The target is a putative quinol monooxygenase from Romboutsia sedimentorum.

Target sequence: MFIVTAKCILIEGKTEQFKAIVETLIKETRKENGCISYNLYQDIKNQNILTFFEKWKSKNSLDRHMETKHFKDIAPKLRELQKEDSIVNIYNKI

Starting minibinder sequence: MSREEQHRSFDAAGRLRKAKDRIVDAIRDAGRRSGGLEEARRAAAAVEREEDKKMQPYYKFLV

Predicted starting complex, target first:
Amino acid sequence: MFIVTAKCILIEGKTEQFKAIVETLIKETRKENGCISYNLYQDIKNQNILTFFEKWKSKNSLDRHMETKHFKDIAPKLRELQKEDSIVNIYNKI
Amino acid sequence: MSREEQHRSFDAAGRLRKAKDRIVDAIRDAGRRSGGLEEARRAAAAVEREEDKKMQPYYKFLV
Repeated sequence: MFIVTAKCILIEGKTEQFKAIVETLIKETRKENGCISYNLYQDIKNQNILTFFEKWKSKNSLDRHMETKHFKDIAPKLRELQKEDSIVNIYNKI
Repeated sequence: MSREEQHRSFDAAGRLRKAKDRIVDAIRDAGRRSGGLEEARRAAAAVEREEDKKMQPYYKFLV
């Protein structure tokens, strides 16, 4: 089991657009075989910081996620609303 | 990074994953044919570890 955190620092004023675009990504990702959970949270002190918290059954299922149509169609659109690349950390259960 | 650069990266990551799957499947098939199932399992795991290292640069795109 793998945990992923993907911290997205948004361009000022783009939070609502990000939320609107991400709805389909979240819905379709939760349908993927091997997606245990997939949630987006907003930092309570800095509303421009949104972080994905994800659980995946395997590394292969995580890798397959990047091959899906919903990822390929939507992730680049989300990136355009971010100041910089996402900060991504991946964790094994120990 | 542009949308085009991102899409090229997604394609490259997909090719790595698919190549890994083909190699692992071939190792497992050979083990089934020869009866060397334990050796095949160890060899497949070693391939998975090596190929997973190649995936690391692509994980910056995860959402």

Every structure and outcome here is a computed prediction, not a laboratory measurement.

The first candidate changes the binder's F to I at position 10, K to R at position 20 and D to E at position 21. It is predicted to bind more weakly. On the binder's first helix, F10 lies against target F71, K72 and P76, and the smaller isoleucine loses P76. Binder R20 gains polar contacts with target N60 and D63, while E21 keeps a salt bridge to target R64. Lost packing may outweigh the polar gains, though the mutations cannot be separated.

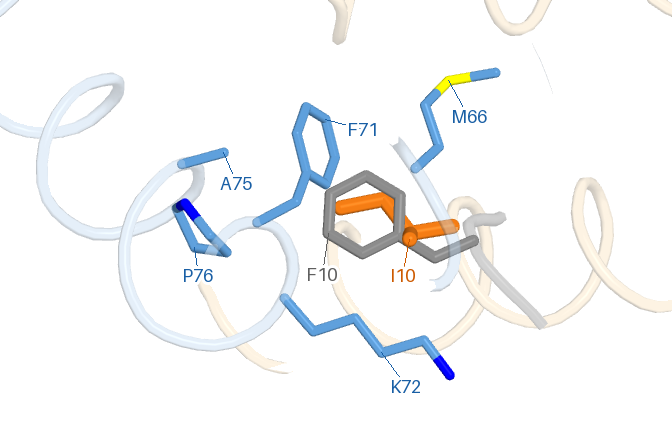
F to I at position 10, with the old side chain gray, the new one orange, and target residues including F71, K72 and P76 blue. Dashes in these pictures mark polar contacts in a single prediction; the text goes by what most predictions agree on, which may be fewer bonds.

With H to Q at position 7, predicted binding is essentially unchanged. Both side chains can donate a hydrogen bond, and both reach from the first helix to the backbone of target K72. The starting design remains the parent sequence.

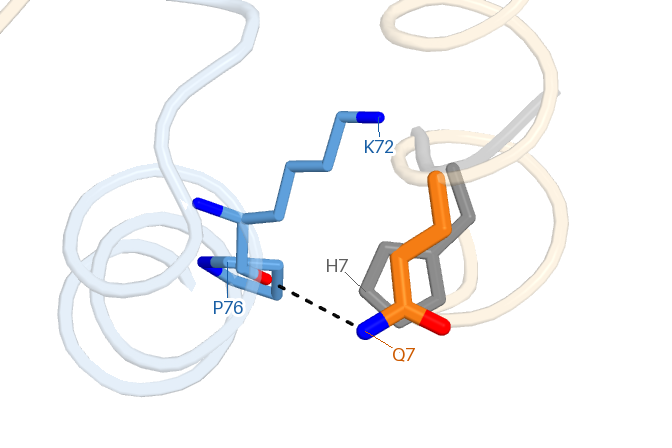
H to Q at position 7, beside target K72 and P76.

Combining D to E at position 21, Y to W at position 59 and F to L at position 61 gives a candidate predicted to bind more weakly. On the second helix, binder Y59 rests against target K59, D63, M66 and I90. Tryptophan keeps its hydrogen bond to D63 but packs against only K59 and I90, and binder L62 loses touch with target I90. Contacts at positions 21 and 61 persist, so a poorer fit on this partly hydrophobic patch is one possible cause.

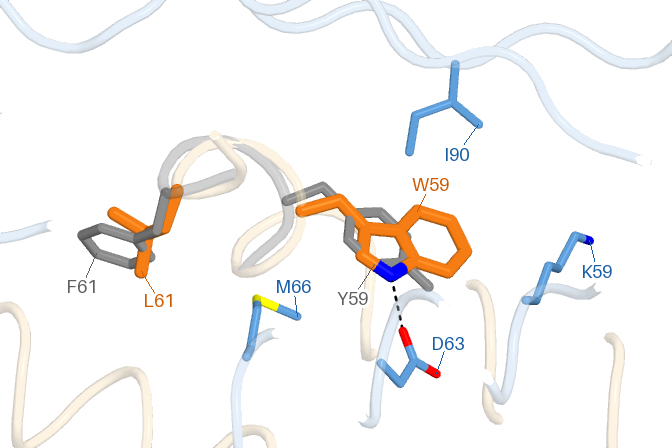
Y to W at position 59 and F to L at position 61, with target K59, D63, M66 and I90.

The next candidate carries V to N at position 63 and is predicted to bind far more weakly. The binder's terminal valine nestles against target F52, F71 and A75, while its backbone hydrogen bonds to target Y38 and H65. The mutant cannot be placed reliably on the target. Asparagine is close to valine in size, so the likely problem is a polar amide in nonpolar surroundings.

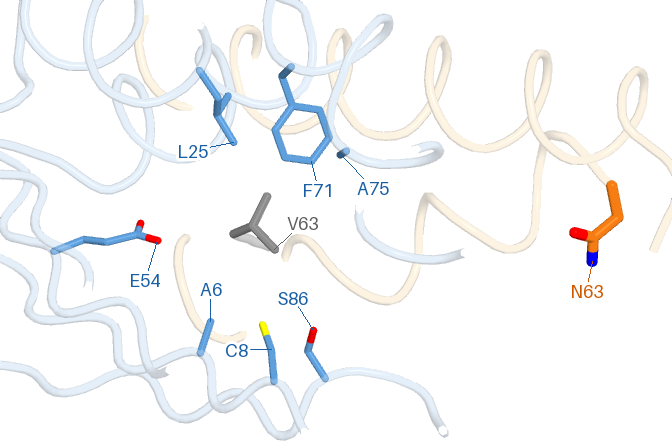
V to N at position 63, laid onto the parent's pose, with target residues including L25, F71 and A75.

Changing R to L at position 3, M to Q at position 55 and F to D at position 61 yields a design predicted to bind much more weakly. In the parent, binder R3 forms a salt bridge with target E80, M55 leans on target D63, and F61 grazes target F71. The candidate has no dependable binding geometry, so the loss cannot be traced to any one mutation.

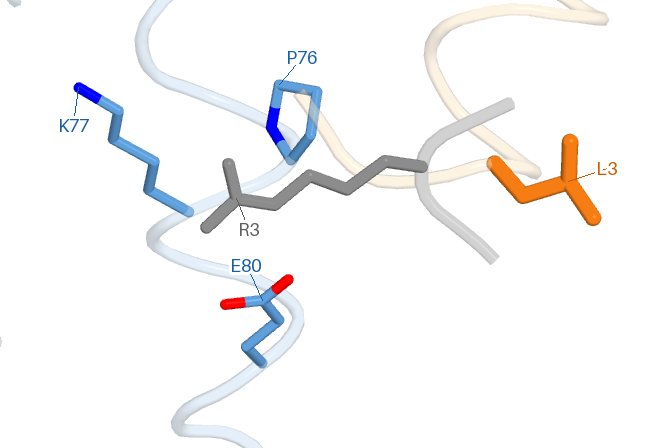
R to L at position 3, overlaid on the parent's pose near target P76, K77 and E80.

Three first-helix mutations come next: Q to L at position 6, H to R at position 7 and G to K at position 14. Predicted binding stays about level. Binder L6 still meets target P76 and R79, R7 keeps the bond to the target's K72 backbone, and K14 now lies against target E67. Elsewhere, new polar contacts with target N60 and K59 may offset the loss of binder D21's salt bridge and M55's packing. None of these mutations is kept.

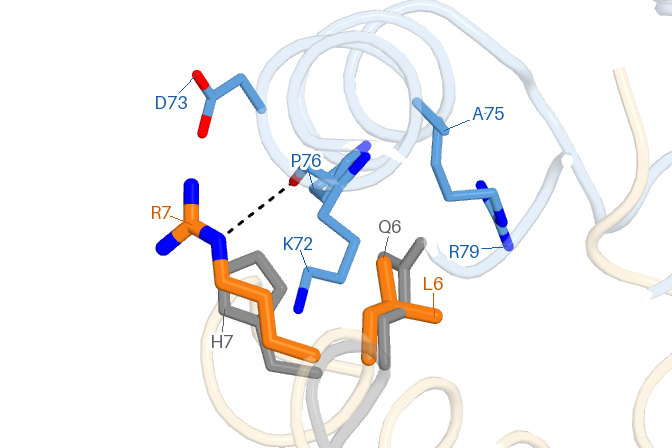
Q to L at position 6 and H to R at position 7, near target K72, P76 and R79.

On its own, F to V at position 61 makes a binder predicted to bind more weakly. Phenylalanine, at the end of the second helix, only brushes target F71, and valine only brushes M66 and F71, so direct contacts explain little. However, binder L62 loses target I90, and binder H7 trades its hydrogen bond to target K72 for packing. Perhaps F61 helps position the binder's tail.

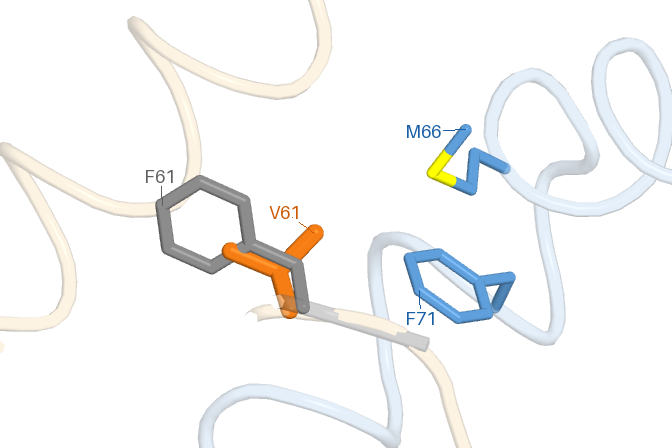
F to V at position 61, with target M66 and F71.

A candidate with H to G at position 7, K to R at position 20 and Y to W at position 59 is predicted to bind far more weakly. Its placement is too uncertain for contacts to be read. Glycine has no side chain to bond to target K72 and tends to loosen helices, while tryptophan may again fit poorly near target M66. Either could contribute.

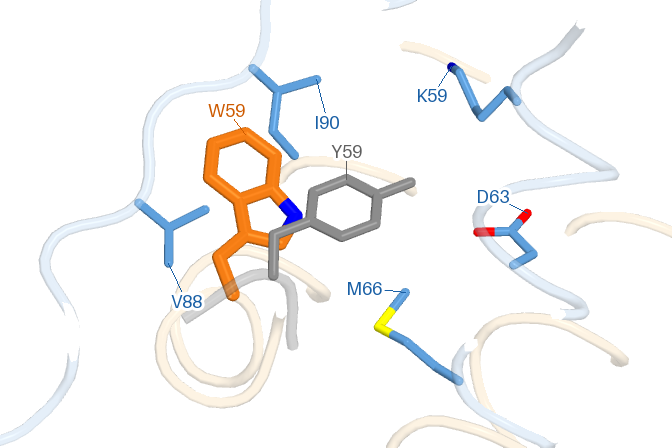
Y to W at position 59, among target K59, D63, M66, V88 and I90.

When R to D at position 3 joins F to M at position 10 and F to L at position 61, the design is predicted to bind much more weakly. Binder D3 loses the salt bridge to target E80 and scarcely reaches P76, and binder D21 loses its pairing with target R64. M10 retains the same neighbours as phenylalanine, and L61 still skims target F71. The lost charge pairs, the removal of two aromatic rings, or both may be responsible.

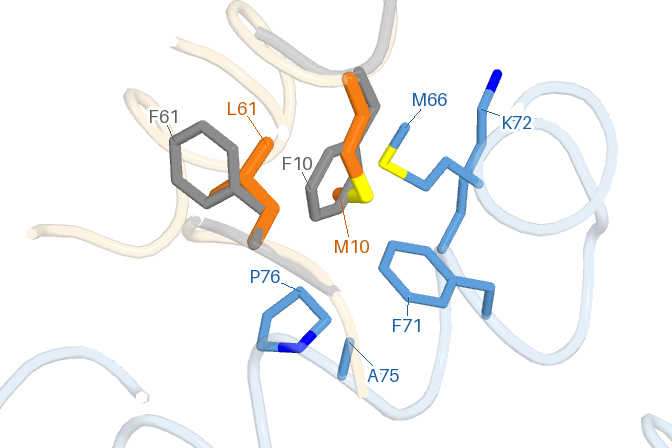
F to M at position 10 and F to L at position 61, with target M66, F71, K72 and P76.

Next come D to M at position 21, F to Q at position 61 and L to M at position 62. This candidate is predicted to bind far more weakly, and no trustworthy pose emerges. In the parent, the binder's L62 sits in the terminal loop against the target's own L62, M66, V88 and I90. A more flexible methionine might fill that site less well, but the candidate also gives up F61 and the charge that pairs with target R64.

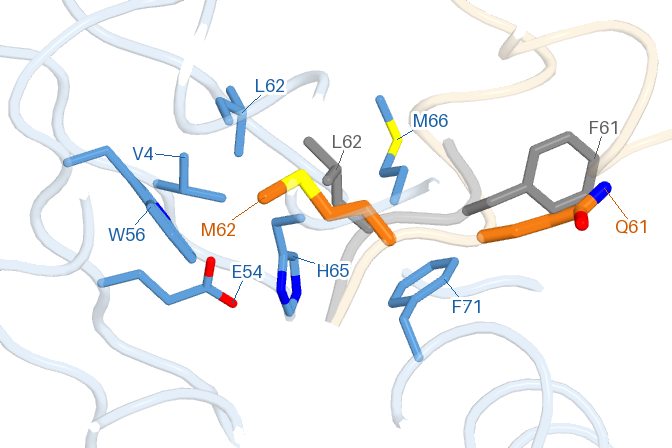
L to M at position 62 and F to Q at position 61, near target L62, H65, M66 and F71.

With G to A at position 14, the binder is predicted to bind more tightly. Glycine hardly touches target E67, whereas alanine's methyl group packs against it. Alanine also favors helical structure, so it may steady the first helix as well as fill a small gap. The gain comes despite a lost salt bridge between binder D11 and target K72. This candidate becomes the parent sequence.

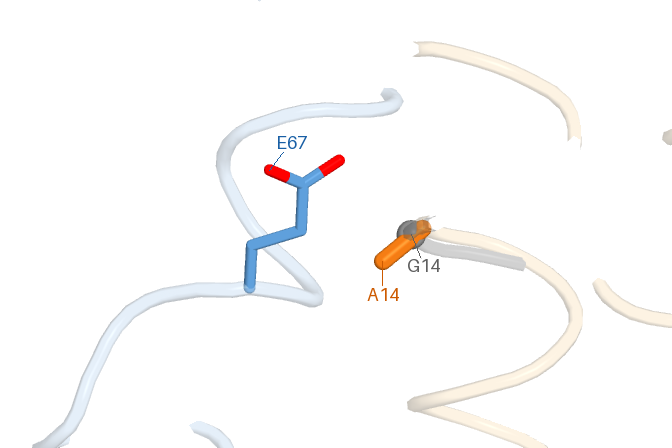
G to A at position 14, beside target E67.

Mutating I to V at position 23 leaves predicted binding much as it was. Neither side chain at this first-helix position makes lasting contact with the target. A hydrogen bond appears between binder K20 and target N60 without evident benefit, and the parent sequence stays.

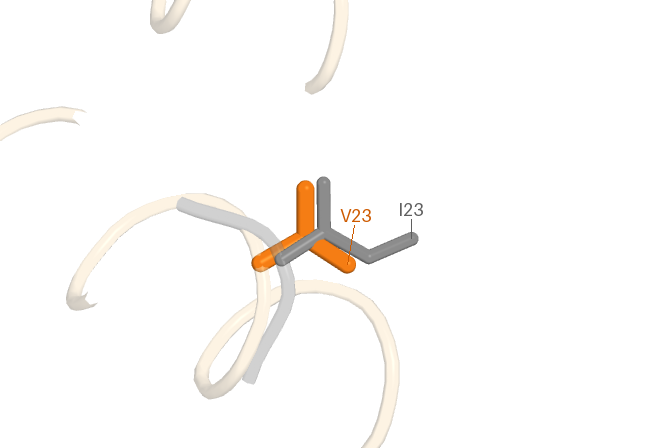
I to V at position 23, with no target residue near enough to show.

The following candidate has H to Q at position 7, S to A at position 9 and A to V at position 44. It is predicted to bind about as tightly as the parent. Binder Q7 keeps the backbone bond to target K72 and adds some packing there, while positions 9 and 44 have no steady target contact. A new salt bridge from binder E51 to target K59 also leaves E51 near the like-charged target D63, which may cancel its value. The mutations are not retained.

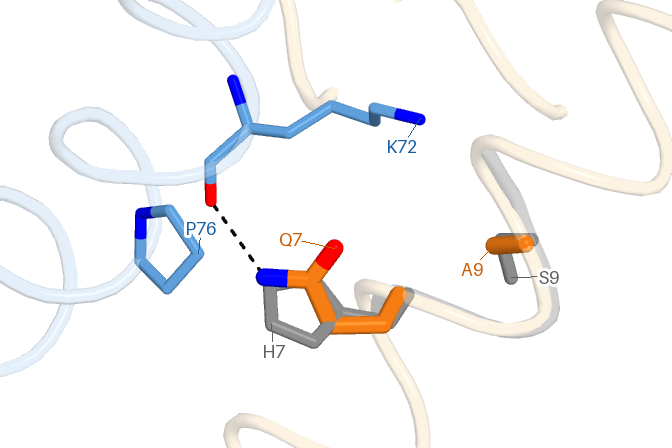
H to Q at position 7 and S to A at position 9, with target K72 and P76.

Together, H to D at position 7, D to Q at position 52 and F to I at position 61 produce a binder predicted to bind far more weakly. It has no reliable pose, so chemistry offers the only clues. Charged aspartate cannot donate a hydrogen bond to the target's K72 backbone, glutamine cannot replace binder D52's salt bridge to target K59, and the ring at position 61 is gone again.

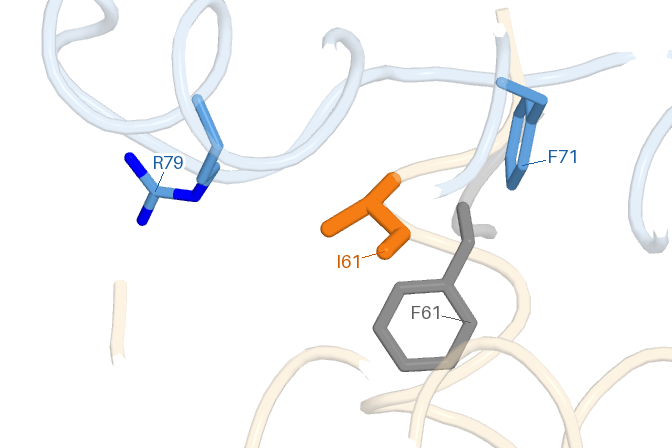
F to I at position 61, with target F71 and R79.

For R to E at position 3, H to Q at position 7 and I to V at position 23, the prediction is little change in binding. Binder E3 still rests on target P76, although it now faces E80 with a like charge. Q7 holds its hydrogen bond, and V23 stays off the interface. The parent is kept, but the result suggests that R3's salt bridge is dispensable and does not by itself explain the earlier losses involving position 3.

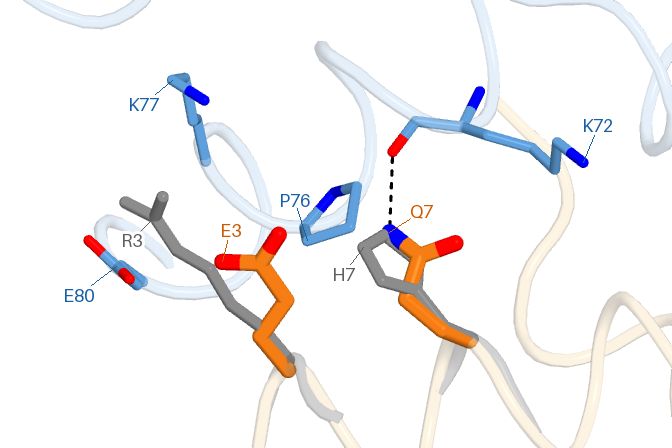
R to E at position 3 and H to Q at position 7, near target K72, P76, K77 and E80.

Another candidate combines H to Q at position 7, L to F at position 37 and E to Y at position 51, and is predicted to bind more tightly. On the second helix, E51 has no steady partner, whereas Y51 hydrogen bonds to target D63. Binder Y59 gains a hydrogen bond to target K59, and binder D52 no longer sits close to the like-charged D63, though D21 loses its bridge to target R64. Q7 preserves the existing bond, and F37 makes no lasting target contact. Replacing an acid with a neutral donor near target D63 is a plausible explanation, but no candidate isolates it. All three mutations are carried forward.

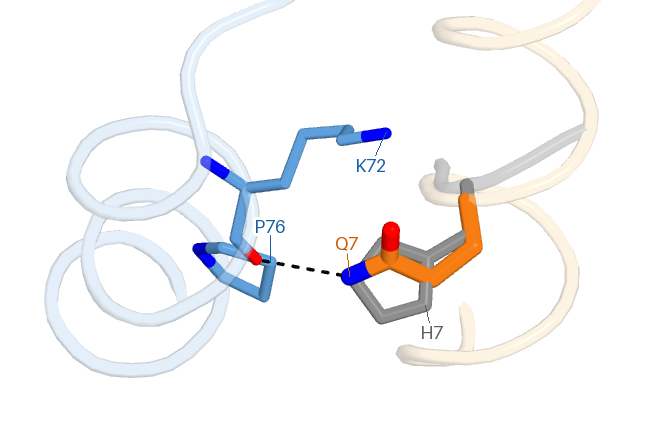
H to Q at position 7, shown with target K72 and P76.

The best design therefore carries H to Q at position 7, G to A at position 14, L to F at position 37 and E to Y at position 51. It is predicted to bind far more tightly than the starting design, with a confidently modelled interface.

Final sequence: MSREEQQRSFDAAARLRKAKDRIVDAIRDAGRRSGGFEEARRAAAAVEREYDKKMQPYYKFLV

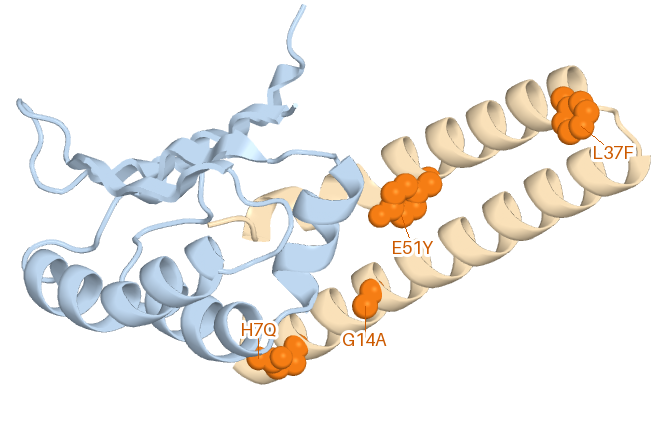
The final complex, with the target pale blue, the binder pale orange and side chains that differ from the start as orange spheres.

Against this target, the predictions favor a hydrophobic binder tail. V63 fits against target F52, F71 and A75, with its backbone bonded to target Y38 and H65, while binder L62 and Y59 cover the patch around target M66 and I90. F61 is worth keeping despite its slight contact, since every candidate that replaces it is predicted to bind more weakly.

On the first helix, the favored pattern is F10 against target F71, K72 and P76, a hydrogen bond donor at position 7, and alanine at position 14 against target E67, which also pairs with binder R17. On the second, D52 complements target K59, while Y51 and Y59 offer hydroxyl groups to target D63. Position 23 tolerates valine, and position 3 can accept a reversed charge.

The predictions argue most directly against a polar residue such as asparagine at binder position 63, loss of the ring at 61 and glycine at 14. Tryptophan at 59, nonaromatic residues at 10, and glycine or aspartate at 7 also look unfavorable, although that evidence comes only from combined mutations.